Mutations in a minibinder designed against a YpoC-like protein

The target is a YpoC-like domain-containing protein from Bacillus benzoevorans.

Target sequence: MMKEQRITFFLDEWEKVKDELHGRFSKREQNDVPELMKKGIALFYEMIFWCNKGSVEFSREELEQLDLKPINAVERLSFITSRPSNYHSYVQLTELFIELEKIFSKEQIMKKASKP

Starting binder sequence: MSEVLKVARKMMRKSKEELKKEKNEEKRMSIEDAISDLAKKEKQLEEKLKNGEGSDDELLIKFVIEYAIGYGHVMEDFFAEAFDLIAEIAKKQ

Co-folded model of the target and the binder:
Amino acid sequence: MMKEQRITFFLDEWEKVKDELHGRFSKREQNDVPELMKKGIALFYEMIFWCNKGSVEFSREELEQLDLKPINAVERLSFITSRPSNYHSYVQLTELFIELEKIFSKEQIMKKASKP
Amino acid sequence: MSEVLKVARKMMRKSKEELKKEKNEEKRMSIEDAISDLAKKEKQLEEKLKNGEGSDDELLIKFVIEYAIGYGHVMEDFFAEAFDLIAEIAKKQ
Repeated sequence: MMKEQRITFFLDEWEKVKDELHGRFSKREQNDVPELMKKGIALFYEMIFWCNKGSVEFSREELEQLDLKPINAVERLSFITSRPSNYHSYVQLTELFIELEKIFSKEQIMKKASKP
Repeated sequence: MSEVLKVARKMMRKSKEELKKEKNEEKRMSIEDAISDLAKKEKQLEEKLKNGEGSDDELLIKFVIEYAIGYGHVMEDFFAEAFDLIAEIAKKQ
């Protein structure tokens, strides 16, 4: 219950950042893109740690240890972080959010099905 | 010429060919990113080879994995060929 409401908050905040990034890339405007990407990346880290540990505190070193994460998440985030101005980094980050939301939803369904 | 540089330059050539025929503006932006990124990476790979910072095989494996994870959806045909080359290197072990 509380975890689902927090996940909705992360996804709502990401939607705002995503729409802003989309507008910048559509106009070929780069000025705010690295800052917006950093915000989106931080939101993803907070969300994935919340999904796994119930805490928004995170470190990049701990990411590898998490059970609930998109395939190749460590490598994909490394790619995105090193290329914060690239349109393709925005595409990859968008996919990471979608995949994580699906993983979390599947986990919640599996927990409900296994309750005595 | 080292194998990693041959592969990087082939990827650059394929990316430019794909850009010419791609009509979707969002996919074009991703291909343009790959082209710009590859230009920087070629310089980095040349420097590492000159400095002895990794073997040709090590640099090739890292390059292909990094770019397949990052750009694989954009250039699927290229990465199928590139992974075949990595498999041949692994067989030599």

All structures and binding effects described here are computed, and none has been measured.

The first design carries E25Q, E32R, D37L and Y67Q, and is predicted to bind far more weakly than the starting binder. It has no reliable modelled pose. The mutations remove salt bridges from binder Glu25 and Glu32 to target Arg28, and from binder Asp37 to target Arg83, which binder Tyr67 only grazes. Losing these acids and placing an arginine near Arg28 plausibly spoils the charge match.

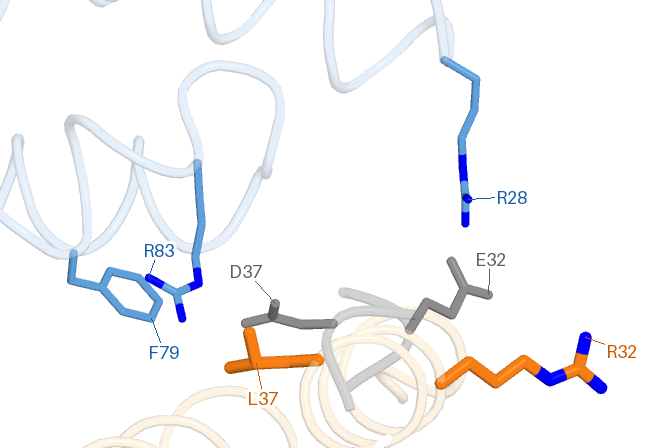
E32R and D37L laid onto the earlier pose near target Arg28, Phe79 and Arg83, with old side chains gray, new ones orange and target residues blue. Here and below, any dashes link polar atoms that lie close in one sampled model; the text follows the consensus of the predictions, so the two can differ.

Incorporating I65K, H73D and I89V is predicted to raise affinity. At binder position 73, on helix 3, histidine only brushes target Glu95, whereas aspartate hydrogen-bonds to target His88, despite lying near the like charge of Glu95. Binder Ile69 also gains contact with target Asn72, while positions 65 and 89 make no lasting contact. The hydrogen bond is a plausible, though untested, cause. All three mutations are carried forward.

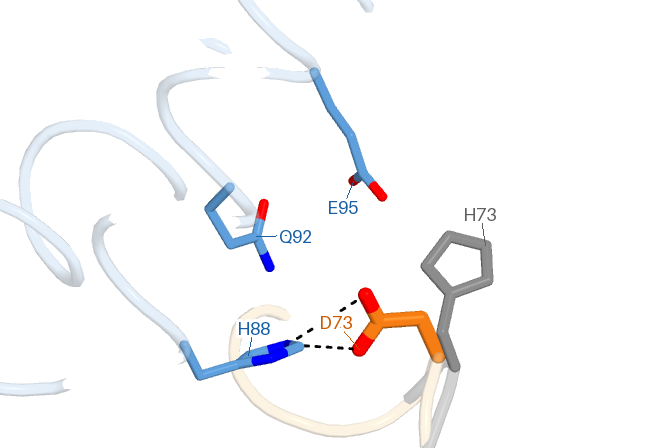
H73D with target His88, Gln92 and Glu95.

With E26I, E32F, I69R and D73H, engagement is predicted to fade sharply relative to the best design so far. No dependable pose emerges. The binder gives up the acids that pair with target Arg28 and His88, and alters Glu26, which rests against target Tyr87. Arginine may also fit poorly where binder Ile69 lies against target Asn72, Glu75 and Arg76.

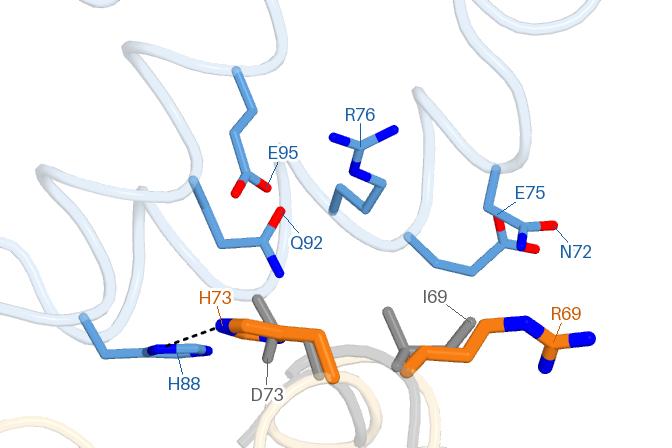
I69R and D73H with target Asn72, Glu75, Arg76, His88, Gln92 and Glu95.

For E66D and I69G, predicted binding goes down steeply. Binder Asp66 preserves the salt bridge to target Arg83, but Gly69 loses the isoleucine's packing and its backbone hydrogen bond to target Gln92. This points to position 69, where glycine offers no side chain and may loosen the helix, although the shorter acid could contribute.

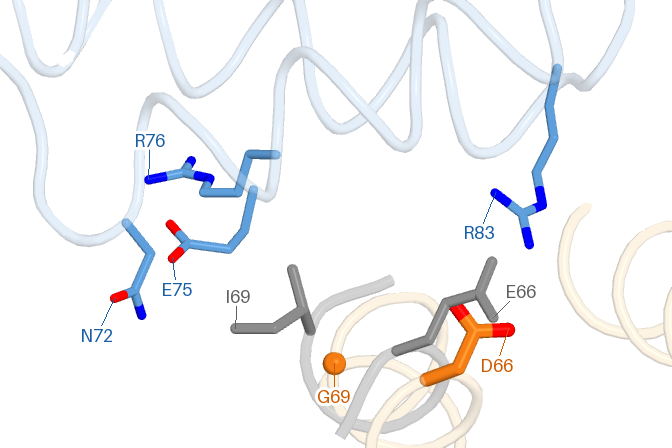
I69G and E66D with target Asn72, Glu75, Arg76 and Arg83.

If the binder undergoes E25Q, M29L and G70N, its complex is expected to form far less readily. On the binder, Gln25 cannot keep the salt bridge to target Arg28, and Leu29 retains target Tyr87 but loses Phe25. Binder Asn70 keeps the backbone hydrogen bonds to target His88 and Gln92 and adds contact with Phe79, yet neighbouring Ile69 loses its bond to Gln92. A side chain at position 70 may disturb a close fit.

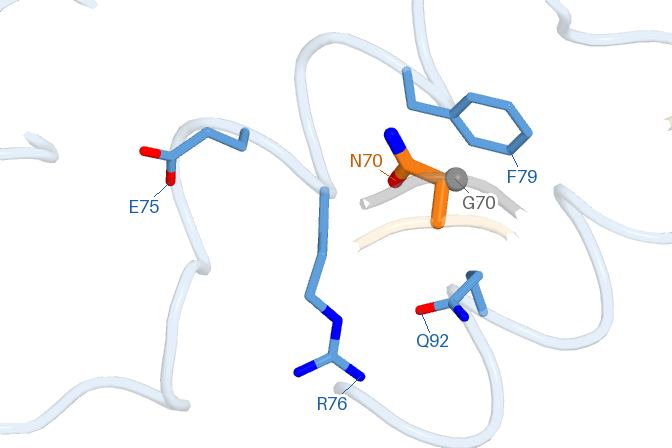
G70N with target Glu75, Arg76, Phe79 and Gln92.

Together, E26Q, E32L, E66Q and Y67E make the binder a weaker predicted partner. Binder Gln26 still lies against target Tyr87, but Leu32 and Gln66 forfeit the salt bridges to target Arg28 and Arg83. Binder Glu67 forms a replacement bridge to Arg83, apparently too little compensation, and binder Ile69 loses contact with target Arg76 and Gln92.

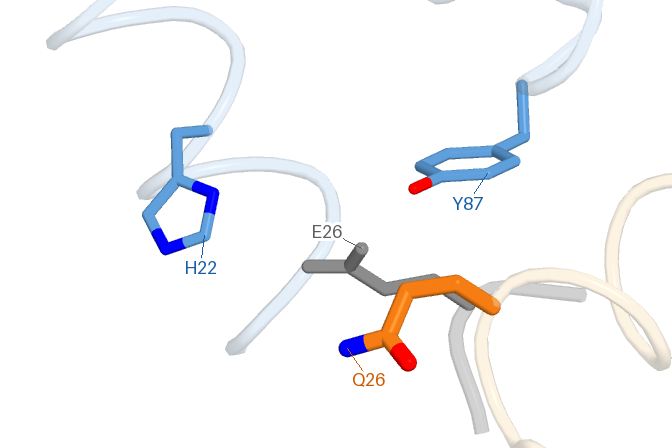
E26Q with target His22 and Tyr87.

Against the best design so far, the M29Y, E66W and Y71W variant is predicted to bind much more weakly. Binder Tyr29 keeps target Phe25 and Tyr87, reaches Arg28 and hydrogen-bonds to Gln30. However, binder Trp66 abandons the salt bridge to target Arg83, and Trp71, though still against target Phe79 and His88, loses the tyrosine's hydrogen bond to Asn86. Added aromatic bulk seems a poor exchange for these polar pairings.

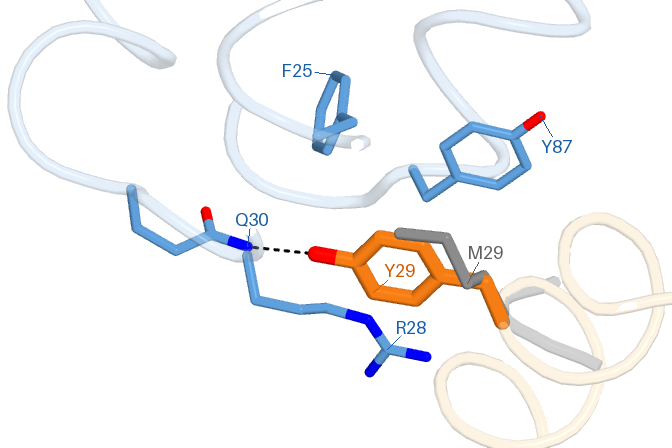
M29Y with target Phe25, Arg28, Gln30 and Tyr87.

Introducing E25P, E26K, I69M and G70H is expected to reduce affinity greatly. The model finds no convincing pose. Proline removes an acid that pairs with target Arg28 and may distort binder helix 2, while lysine reverses the charge beside target Tyr87. On helix 3, methionine replaces the well-seated isoleucine, and histidine may crowd the backbone's approach to target His88 and Gln92.

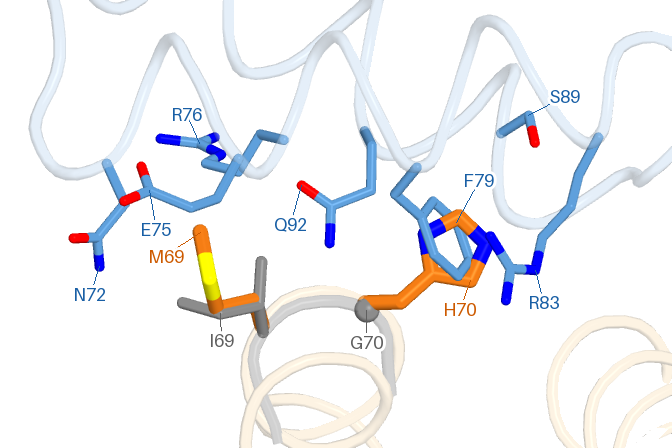
I69M and G70H laid onto the earlier pose near target Asn72, Glu75, Arg76, Phe79, Arg83, Ser89 and Gln92.

The E25N, E32R, E66D and Y71T variant likely engages the target far less well. Its placement is uncertain. Both binder acids facing target Arg28 are gone, and threonine is probably too short to replace binder Tyr71 against target Phe79, His88 and Asn86. E66D kept its salt bridge earlier, making it a less obvious cause.

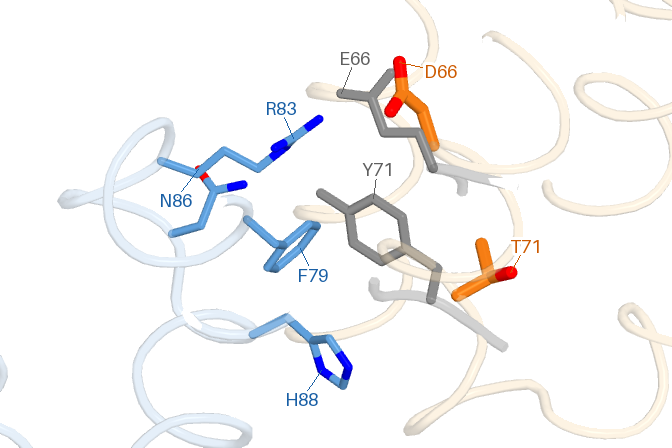
Y71T and E66D laid onto the earlier pose near target Phe79, Arg83, Asn86 and His88.

With R13K and I61V, predicted binding stays about the same. These conservative changes, on binder helices 1 and 3, make no persistent target contact before or after. Neither is kept.

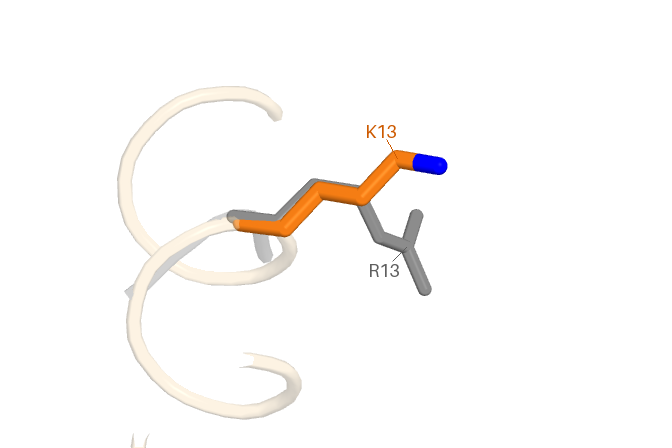
R13K, with no target residue close enough to draw.

A binder given E26Y, S30N and G70A is predicted to form its complex much less readily. Binder Tyr26 adds target His22 and Ser26 to its Tyr87 contact, and Asn30 keeps the serine's hydrogen bond to target His88 while reaching Tyr87. Binder Ala70 keeps its backbone bonds and meets target Phe79, and binder Asp33 gains packing against His88. However, the bridge from binder Glu66 to target Arg83 disappears, suggesting that the larger side chains shift the fit.

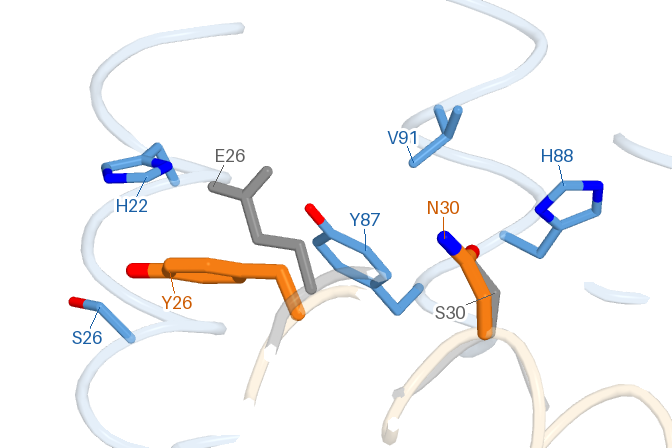
S30N and E26Y with target His22, Ser26, Tyr87, His88 and Val91.

The pair Y67F and F83E makes the binder bind better in the prediction. Binder Phe67 only skims target Arg83, as the tyrosine did, and binder position 83, on helix 4, has no stable contact in either form. The contacts do not explain the gain. Both mutations are carried forward.

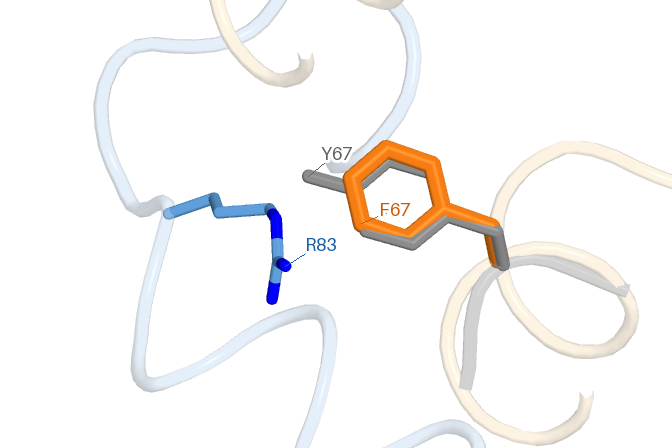
Y67F with target Arg83.

Compared with this new best design, the K14E, L38A, K62A and E88K variant is predicted to bind more tightly. These binder positions, one on each helix, make no sustained target contact before or after. An effect on the binder's fold or charge distribution is possible, but the contacts give no explanation. All four are carried forward.

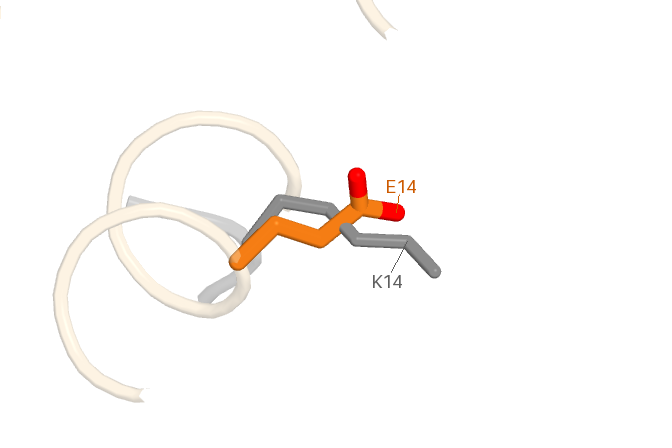
K14E, with no target residue close enough to draw.

Adding E3L, M11A and E17K is predicted to lower affinity substantially. All lie on binder helix 1, and neither old nor new residues hold a target contact. The interface does not account for the loss, which might instead reflect weaker packing within the binder.

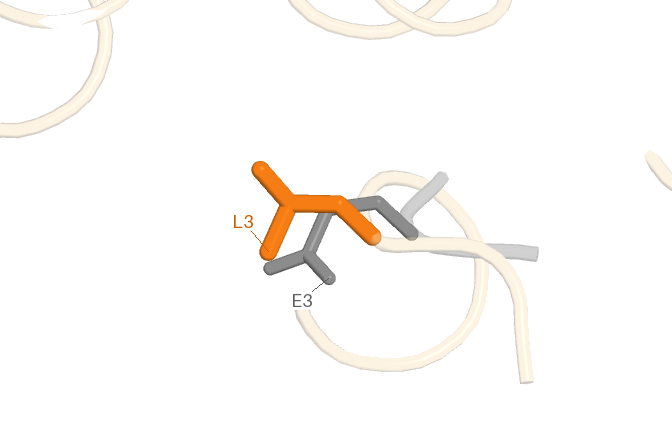
E3L, with no target residue close enough to draw.

With E26A, E66L and G70K, engagement likely falls a long way. No trustworthy pose is obtained. Alanine offers target Tyr87 less surface, leucine cannot form a salt bridge with target Arg83, and lysine puts a long, charged side chain where the binder backbone meets target His88 and Gln92.

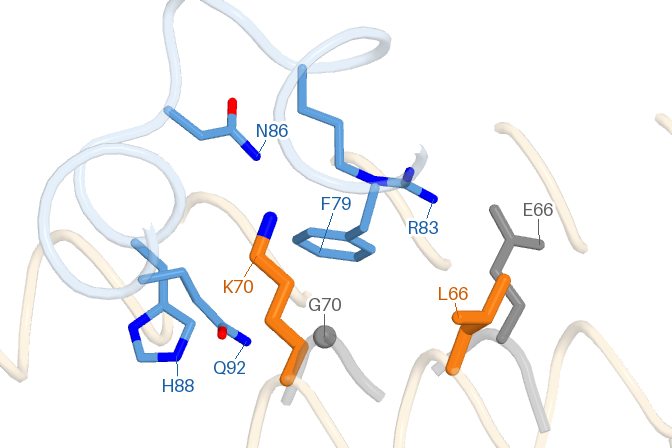
G70K and E66L laid onto the earlier pose near target Phe79, Arg83, Asn86, His88 and Gln92.

For K6E, V7Y and E17K, computed binding holds roughly steady. These helix 1 positions have no regular target contact in either design, and the mutations are not kept. The tolerance of E17K here hints that E3L or M11A drove the earlier loss.

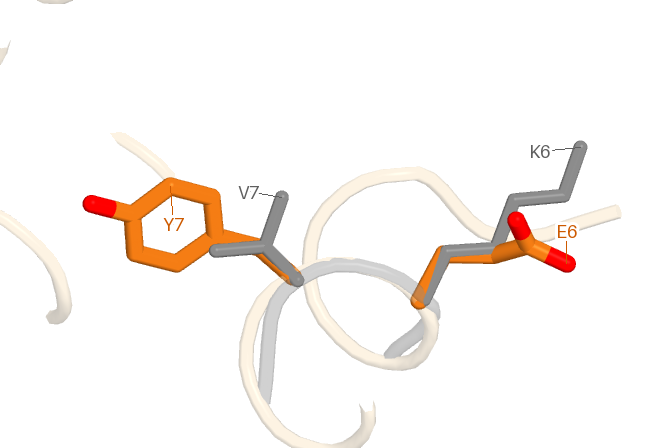
K6E and V7Y, with no target residue close enough to draw.

If the binder takes E26N, F67V, I69E and D73E, its complex is expected to form less readily. Binder Asn26 adds a hydrogen bond to target Tyr87, Val67 grazes target Phe79 and Arg83, and Glu73 keeps the bond to target His88 while still near Glu95. Binder Glu69 retains only a faint contact with target Asn72, perhaps repelled by Glu75. Binder Glu66 trades its salt bridge to target Arg83 for a backbone hydrogen bond, and binder Val74 loses its contact with target His88.

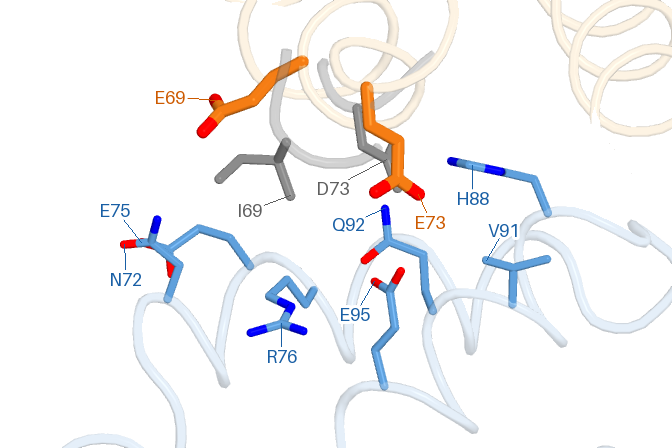
D73E and I69E with target Asn72, Glu75, Arg76, His88, Val91, Gln92 and Glu95.

M1P and I86A leave predicted binding essentially unchanged. Neither position, at the binder's N-terminus and on helix 4, contacts the target consistently before or after. The mutations are not retained.

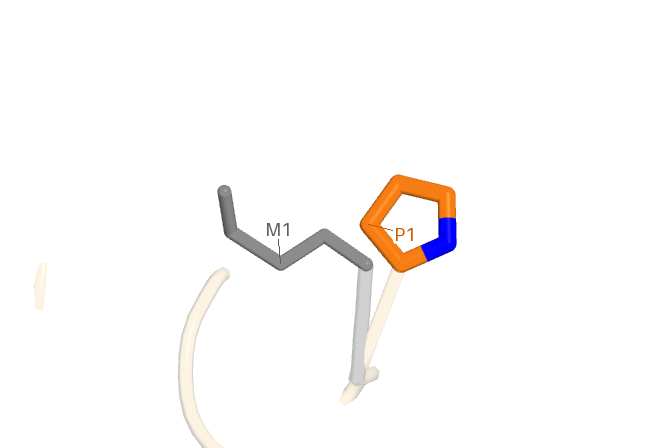
M1P, with no target residue close enough to draw.

The V7Y and M75L variant is predicted to bind about as well as the best design so far. These positions, on binder helix 1 and in the loop after helix 3, form no lasting target contact with either residue. Neither mutation is kept.

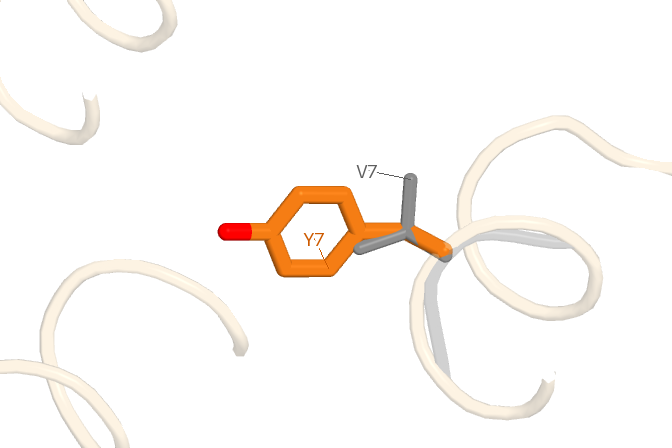
V7Y, with no target residue close enough to draw.

The best design overall combines K14E, L38A, K62A, I65K, Y67F, H73D, F83E, E88K and I89V. It is predicted to bind far better than the starting binder, with a confidently modelled interface.

Final binder sequence: MSEVLKVARKMMRESKEELKKEKNEEKRMSIEDAISDAAKKEKQLEEKLKNGEGSDDELLIAFVKEFAIGYGDVMEDFFAEAEDLIAKVAKKQ

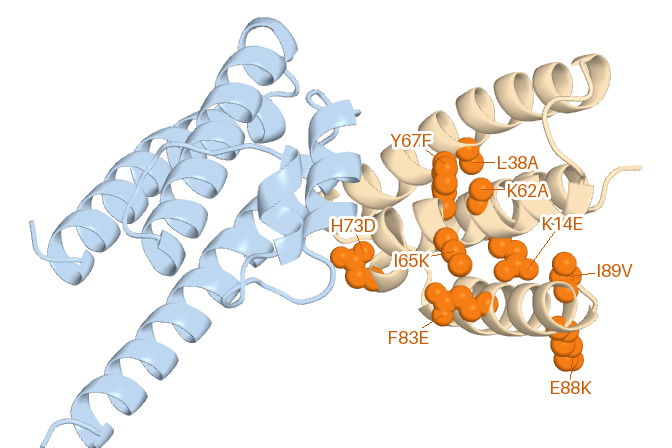
The whole final complex, with the target pale blue, the binder pale orange and side chains that differ from the start as orange spheres.

The predictions favor a binder that meets this target's arginines with acids: Glu25 and Glu32 for target Arg28, and Asp37 and Glu66 for target Arg83. On binder helix 2, Glu26, Met29 and Asp33 cover target Tyr87, while the small polar Ser30 and Asp33 hydrogen-bond to target His88 and the adjoining backbone. On helix 3, the favored residues are a branched, hydrophobic Ile69 against target Asn72, Glu75 and Arg76, and a Gly70 whose backbone bonds to target His88 and Gln92. Binder Tyr71 supplies a ring for target Phe79 and His88 and a hydrogen bond to Asn86, and binder Asp73 and Val74 complete the contacts around His88.

The predictions disfavor designs that neutralize or reverse the interface acids, replace Ile69 or Tyr71, or add a side chain at position 70, even when new contacts appear. Because mutations always come in groups, these preferences are inferences. Binder positions outside the interface also deserve care, since changing them can move predicted binding in either direction.